Nanobody recognition of an NTF2 domain-containing protein

The target is an NTF2 domain-containing protein from a flowering plant (Mesangiospermae): MEEQVETVGKAFVDHYYHLFDNDRPSLTSLYQPMSMLSFEGQRLEGTENICNKLNQLPFGQCHHAISTIDAQPSSFPGGIMVFVSGSLQLPGQDYPLRFSQMFHLIPAAEGNFFIQNDIFRLNYG

The starting binder is a nanobody: EVQLVESGGGLVQAGGSLRLFCAASGFTVSDYFMAWLRQAPGKRREWVALITNEGATLYADSVKDRFTISRDNAKNTVSLQMNSLKPEDTAIYFCARYEGWRVDLWGQGTQVTVSS

A model of the two together, with the target as the first chain:
Amino acid sequence: MEEQVETVGKAFVDHYYHLFDNDRPSLTSLYQPMSMLSFEGQRLEGTENICNKLNQLPFGQCHHAISTIDAQPSSFPGGIMVFVSGSLQLPGQDYPLRFSQMFHLIPAAEGNFFIQNDIFRLNYG
Amino acid sequence: EVQLVESGGGLVQAGGSLRLFCAASGFTVSDYFMAWLRQAPGKRREWVALITNEGATLYADSVKDRFTISRDNAKNTVSLQMNSLKPEDTAIYFCARYEGWRVDLWGQGTQVTVSS
Repeated sequence: MEEQVETVGKAFVDHYYHLFDNDRPSLTSLYQPMSMLSFEGQRLEGTENICNKLNQLPFGQCHHAISTIDAQPSSFPGGIMVFVSGSLQLPGQDYPLRFSQMFHLIPAAEGNFFIQNDIFRLNYG
Repeated sequence: EVQLVESGGGLVQAGGSLRLFCAASGFTVSDYFMAWLRQAPGKRREWVALITNEGATLYADSVKDRFTISRDNAKNTVSLQMNSLKPEDTAIYFCARYEGWRVDLWGQGTQVTVSS
């Protein structure tokens, strides 16, 4: 049912941004060697490259405030496409930045779910 | 001691039904995401169904509309109702618990054999 996929997608979003905001190094557990991140147009592949990028971002102790979450099943068995919009509050900044992010979450053979594709954009304007 | 024990497997004719049970001890099933996976002869283990701690469910396309994962909190069990069984459903079925989005506990598995 579409409602069930939406609920699972929301649980993933809550988990992801909780780690990002409070324990960013633990995000490594959600990526695999075939994972791909496009961050503001910079394409990175693999757990190490992606996690190095994310941990080196000049965000400090940030907070993601989620506005919308959309989720759909993908053509990959058990795969979930998730689209997020919201705002990103950085320390010492008066106004939050707007962002959009897409995840493709799939189950691996060992049962773990991981992010196969990840696209992040700051929304200017 | 934290463990999962599967039961209910067996031999069934194609088109038939079976219900698998997963008994958990040492933790409360409703605090975790729980899943069923299966491994057919000569194949890799594949994900079948998931139930979240809040009760939402997700199914692999191959079993969607035929299988139902459910949870009995009073008995601390997870079950898999399997209907319209096909020979390709023949596999060892494993119950699993998730910590985060990763499996951290497996049962020993229960054999399901679907004859033509």

The site combines a helical face of the target, including Q4, V8, A11, F12 and H15, with the strands and loop from L105 to F113. The binder's CDR2 lies near Q4 and V8, while CDR3 reaches from the helix to F113. Residues are numbered sequentially along each chain, not by an antibody scheme, and all mutations are in the binder. Every structure and every effect on binding described here is computed, not measured.

1. L50→I + L58→K + G100→A changes leucines that rest on target F113 (L50) and V8 and I80 (L58), plus a glycine grazing target H15. The candidate scores far below the starting design and has no reliable pose. A charged lysine may suit that nonpolar patch poorly, though the mutations cannot be separated.

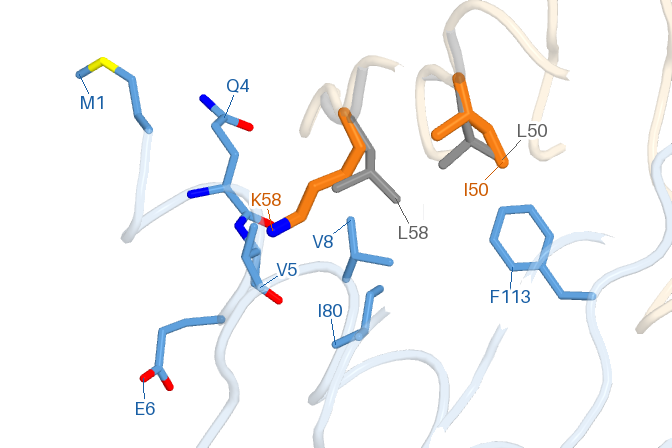
L58→K and L50→I overlaid on the earlier pose near target V8, I80 and F113, with old side chains gray, new ones orange and target residues blue. Here and below, any dashes link polar atoms that lie close in one sampled model; the text goes by what most predictions agree on, which may be fewer bonds.

2. In A56→F + W101→I + R102→S, A56 touches target T7, and R102 hydrogen-bonds to the backbone of target S29. W101 sits among target V8, A11, F12, H15, L105 and F113. The score falls far below the start, with no dependable model of the complex. Isoleucine probably cannot fill the space a flat ring occupies.

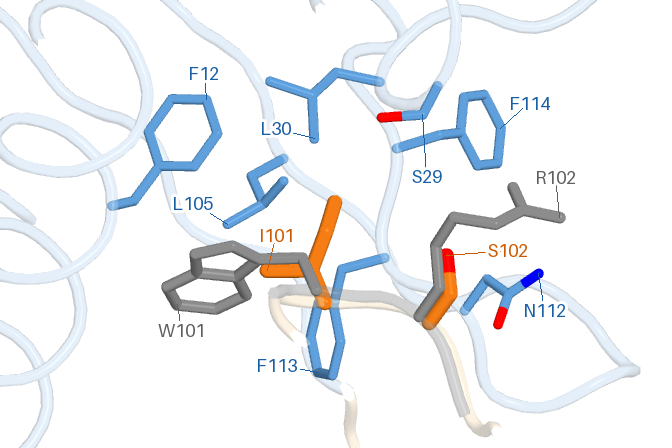
W101→I and R102→S overlaid on the earlier pose near target F12, S29 and F113.

3. T57→H + W101→V replaces the same tryptophan and a threonine whose backbone hydrogen-bonds to target Q4. This candidate also scores far below the start, and its placement is uncertain. Loss of the ring is again a plausible cause, although the histidine may contribute.

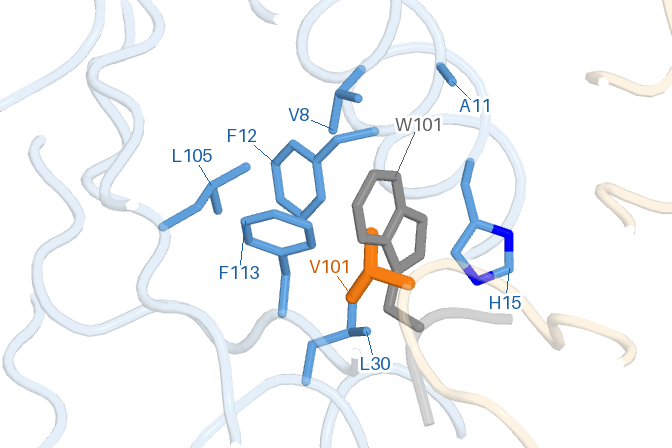
W101→V beside target A11, F12, H15 and F113.

4. T52→A + G55→S alters CDR2 residues that only brush target V8 and Q4, respectively. It scores below the start. A52 has no lasting contact and S55 still grazes Q4, while binder T57 gains a hydrogen bond to Q4 and L58 reaches target V5. These contacts do not explain the decline.

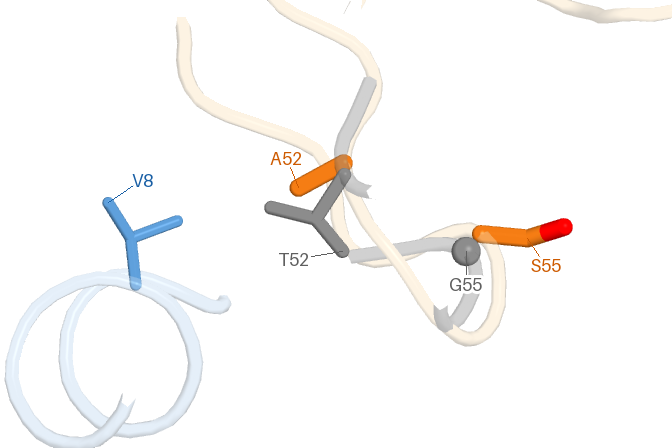
G55→S and T52→A near target V8.

5. F33→N + V103→T involves a CDR1 ring at the edge of target A11 and a valine that lies on target G111, its backbone bonded to N112. The result is far below the start, without a trustworthy pose. Both mutations add polarity, which may weaken nonpolar packing.

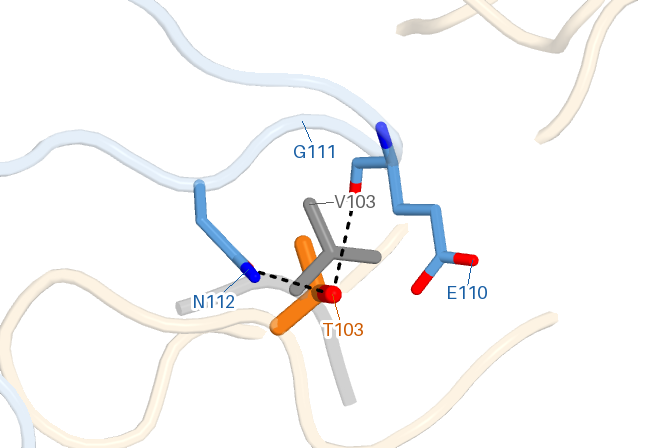
V103→T beside target E110, G111 and N112.

6. A56→L + T57→R + L58→F enlarges the CDR2 residues that meet target T7, Q4, and V8 and I80, respectively. The candidate scores far below the start and cannot be placed with confidence. The combined bulk may crowd the target helix.

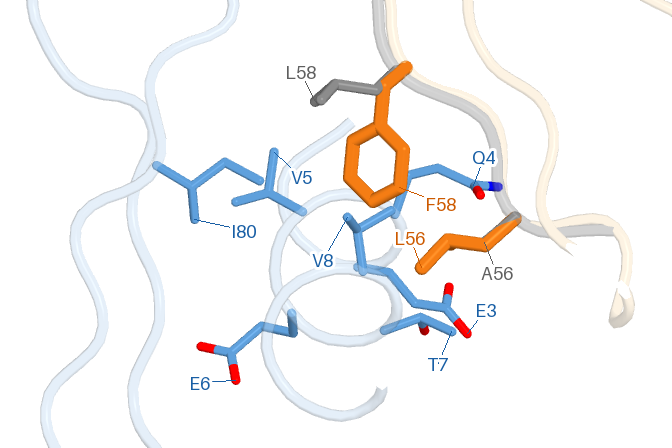
L58→F and A56→L overlaid on the earlier pose near target Q4, T7, V8 and I80.

7. F33→I + Y98→S + V103→W revisits the residues beside target A11 and G111. It also removes a tyrosine that covers target G111 and F113 and hydrogen-bonds to the G111 backbone. It scores far below the start, with no settled pose. Serine is probably too short to replace those contacts, and tryptophan may overfill the space beside the loop.

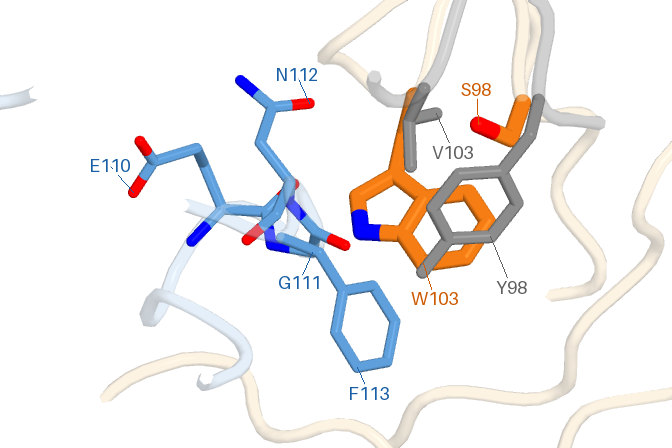
V103→W and Y98→S overlaid on the earlier pose near target G111, N112 and F113.

8. T57→L + R102→I changes the threonine bonded to target Q4 and the arginine that bonds to target S29 and leans on N112. The candidate scores above the start and becomes the best design so far. L57 keeps its bond and adds a backbone-to-backbone one with Q4, while binder A56, L58 and Y59 gain contacts with target Q4, E3 and M1. I102 stays against N112 without the S29 bond. Closer seating of CDR2 may explain the gain, but either mutation could be responsible.

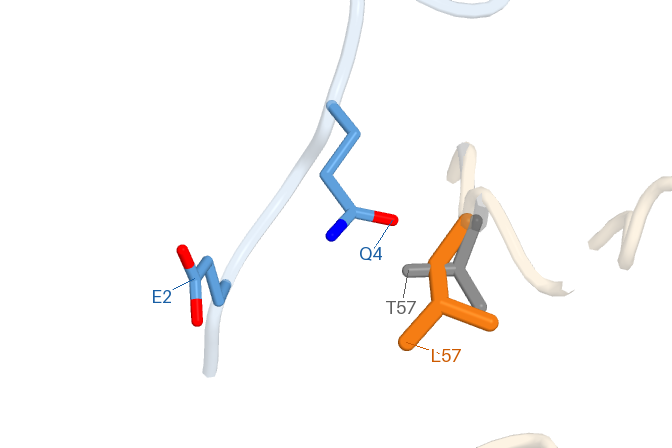
T57→L beside target E2 and Q4.

9. L50→I + T52→S + W101→F alters the leucine on target F113, the threonine grazing V8 and the tryptophan between the target's helix and strands. Scoring above candidate 8, it is carried forward. I50 keeps F113, and S52 brushes target T7. F101 gives up V8 and L105 but retains A11, F12, H15 and F113, including its backbone bond to F113. Binder F33 now packs against V8 and A11, although L57 loses its added bond. The smaller ring may leave room for F33 while still supplying an aromatic face.

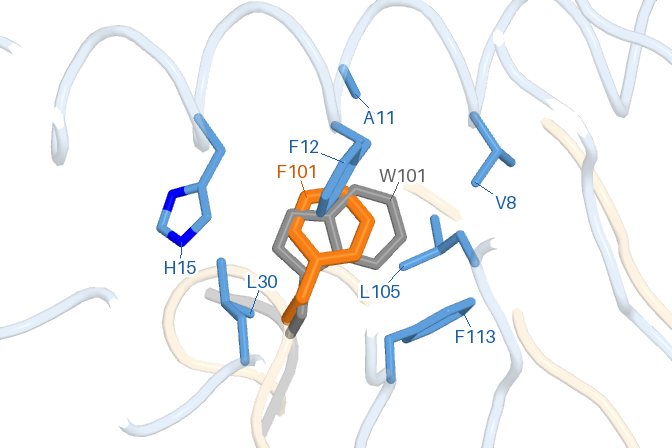
W101→F among target A11, F12, H15 and F113.

10. A56→L + I102→R replaces an alanine against target Q4 and T7 and an isoleucine against target S29 and N112. The score drops far below candidate 9. R102 recovers the S29 bond, and L56 trades T7 for target V8. Binder F33 loses target A11, and W47 loses a hydrogen bond to the target P107 backbone. The larger residue at 56 may shift the binder, though the arginine's share is unknown.

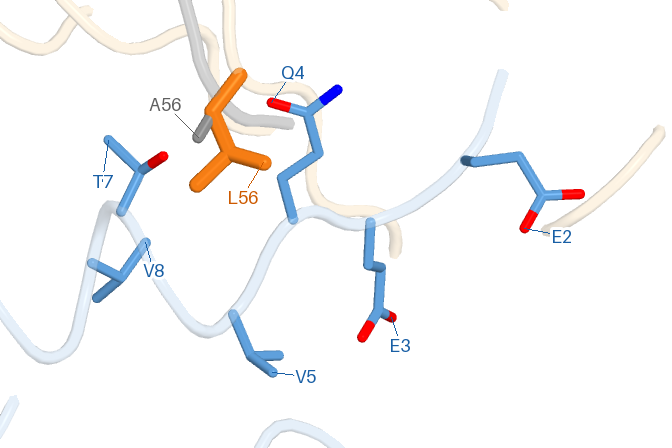
A56→L beside target Q4, T7 and V8.

11. A56→H + Y98→D + I102→Q changes the same two positions and the tyrosine on target G111 and F113. It scores far below candidate 9 and yields no reliable complex. Aspartate removes the ring and puts negative charge near a backbone carbonyl, a likely liability.

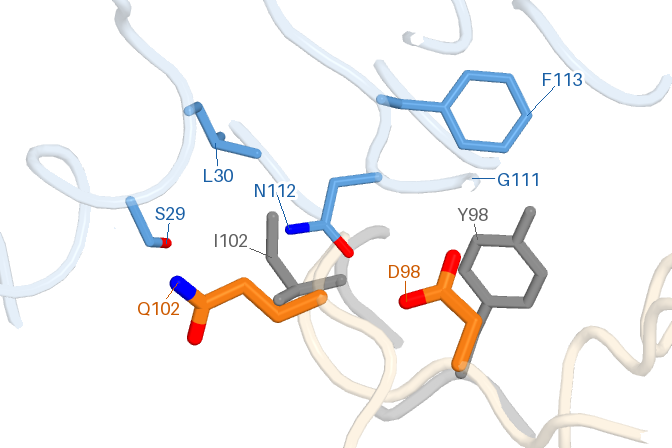
I102→Q and Y98→D overlaid on the earlier pose near target S29, G111 and F113.

12. L58→I + I102→T acts on a leucine now touching target F113 and the isoleucine on target S29 and N112. It scores about level with candidate 9, which remains the best design so far. I58 keeps F113, and T102 keeps only N112. Binder A56 loses target T7, while W47 gains target A108 and G111. Small losses and gains may cancel.

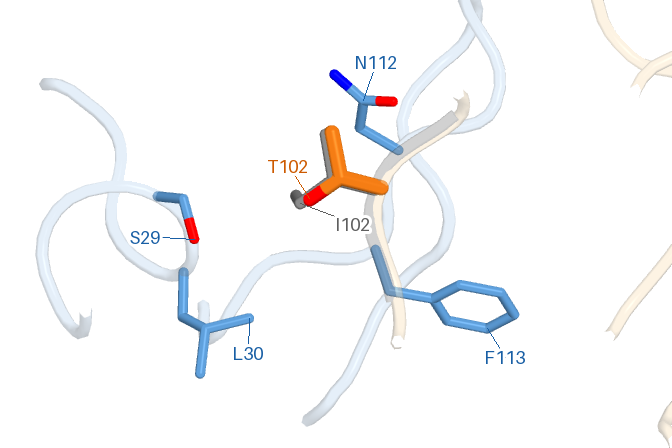
I102→T near target S29 and N112.

13. T28→S + L57→T + V103→I changes a residue with no regular target contact, the leucine bonded to target Q4 and the valine on target G111 and N112. This candidate scores above candidate 9 and takes its place. S28 stays clear of the target, T57 and I103 preserve their predecessors' contacts, and binder W47 gains G111. Isoleucine may fit the loop more snugly, but its effect is not isolated. Leucine at 57 appears dispensable.

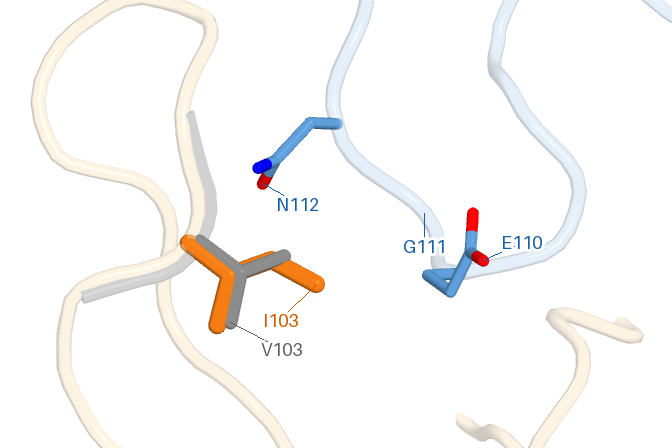
V103→I beside target E110, G111 and N112.

14. A56→L + T57→K + Y98→R replaces the CDR2 pair at target Q4 and T7 and the tyrosine on target G111 and F113. It scores far below candidate 13, with no credible pose. Arginine can donate hydrogen bonds but probably cannot reproduce the ring's packing, and CDR2 may again be crowded.

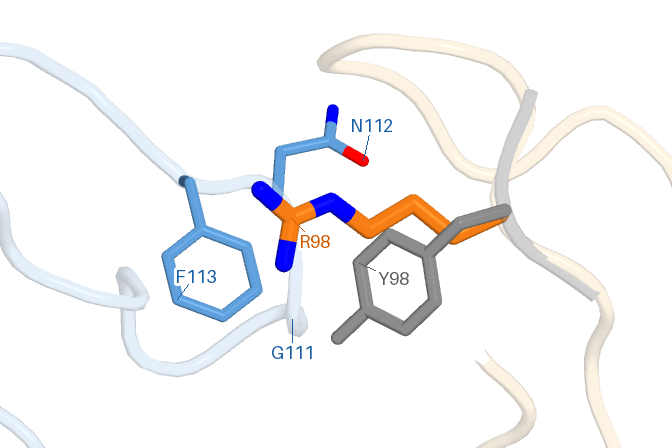
Y98→R overlaid on the earlier pose near target G111, N112 and F113.

15. I50→T + I103→V shortens the isoleucines on target P107 and F113 (I50) and on G111 (I103). The pair scores below candidate 13. V103 keeps the same contacts, but T50 loses P107. Binder W47 loses target P77, A109 and its bond to P107. A smaller, more polar residue at 50 may support this patch less well, though valine could also contribute.

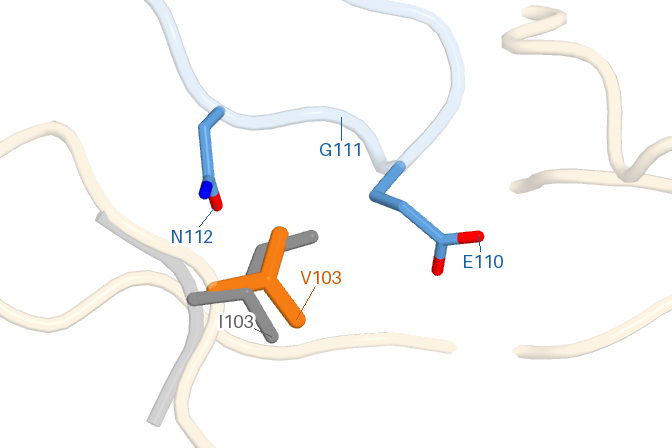
I103→V beside target E110, G111 and N112.

16. T57→I + F101→I changes the threonine bonded to target Q4 and the ring among target A11, F12, H15 and F113. The score is far below candidate 13, and the binder's position is unresolved. A branched side chain again seems a poor substitute for the ring.

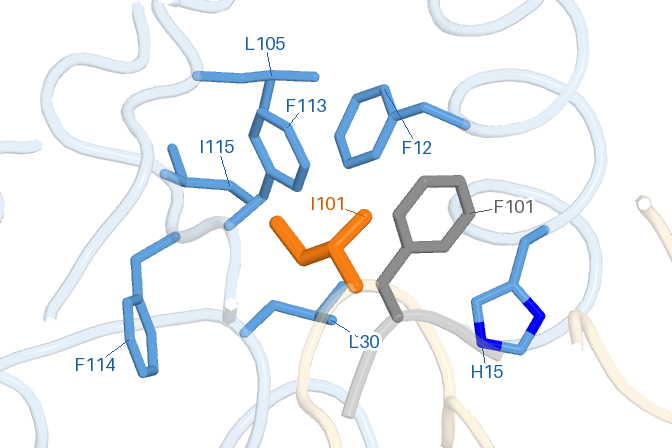
F101→I near target F12, H15 and F113.

17. A56→L + G100→A + F101→V alters the alanine on target Q4 and T7, the glycine skimming target H15 and the same ring. It scores far below candidate 13 and has no convincing pose. Valine may leave the pocket underfilled, and either added bulk at 56 or lost flexibility at 100 could compound this.

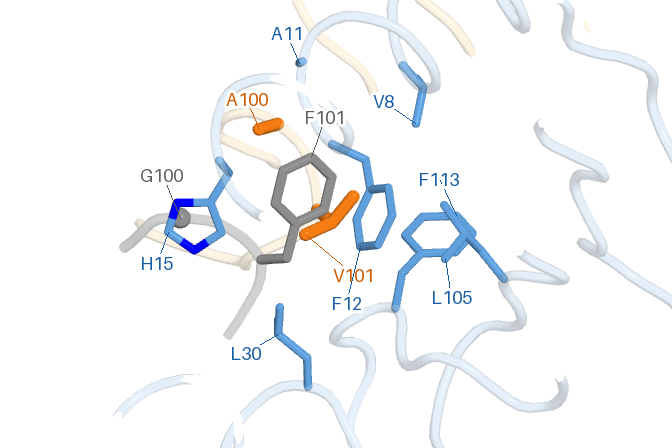
F101→V and G100→A near target A11, F12, H15 and F113.

Candidate 13 is the best design overall. It carries T28→S + L50→I + T52→S + W101→F + R102→I + V103→I, scores far above the start and has a confidently predicted interface.

Its sequence is: EVQLVESGGGLVQAGGSLRLFCAASGFSVSDYFMAWLRQAPGKRREWVAIISNEGATLYADSVKDRFTISRDNAKNTVSLQMNSLKPEDTAIYFCARYEGFIIDLWGQGTQVTVSS

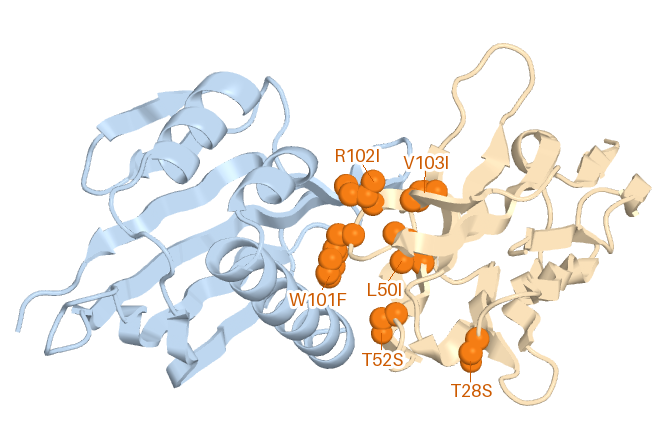
The final complex, with the target pale blue, the binder pale orange and side chains that differ from the start as orange spheres.

The predictions favor a binder that presents aromatic rings on either side of a well-packed CDR3. Position 101 needs an aromatic side chain against target A11, F12, H15 and F113, with phenylalanine in the best design. Y98 covers target G111 and F113 and bonds to the G111 backbone. Isoleucines at 102 and 103 lie along target N112 and G111, and the arginine bond to target S29 is not required.

Around this core, the models favor nonpolar packing: F33 on target V8 and A11, I50 on P107 and F113, leucine or isoleucine at 58, and framework W47 along the P107–G111 stretch. Against the target helix they favor a small residue at 56, with threonine or leucine at 57 bonding to Q4 through its backbone.

The features to avoid are aliphatic residues at 101, loss of Y98 or F33, bulk at 56, alanine at 100, and charge at 57 or 58. Each appears only in low-scoring candidates, but always alongside other mutations, so these preferences remain inferences.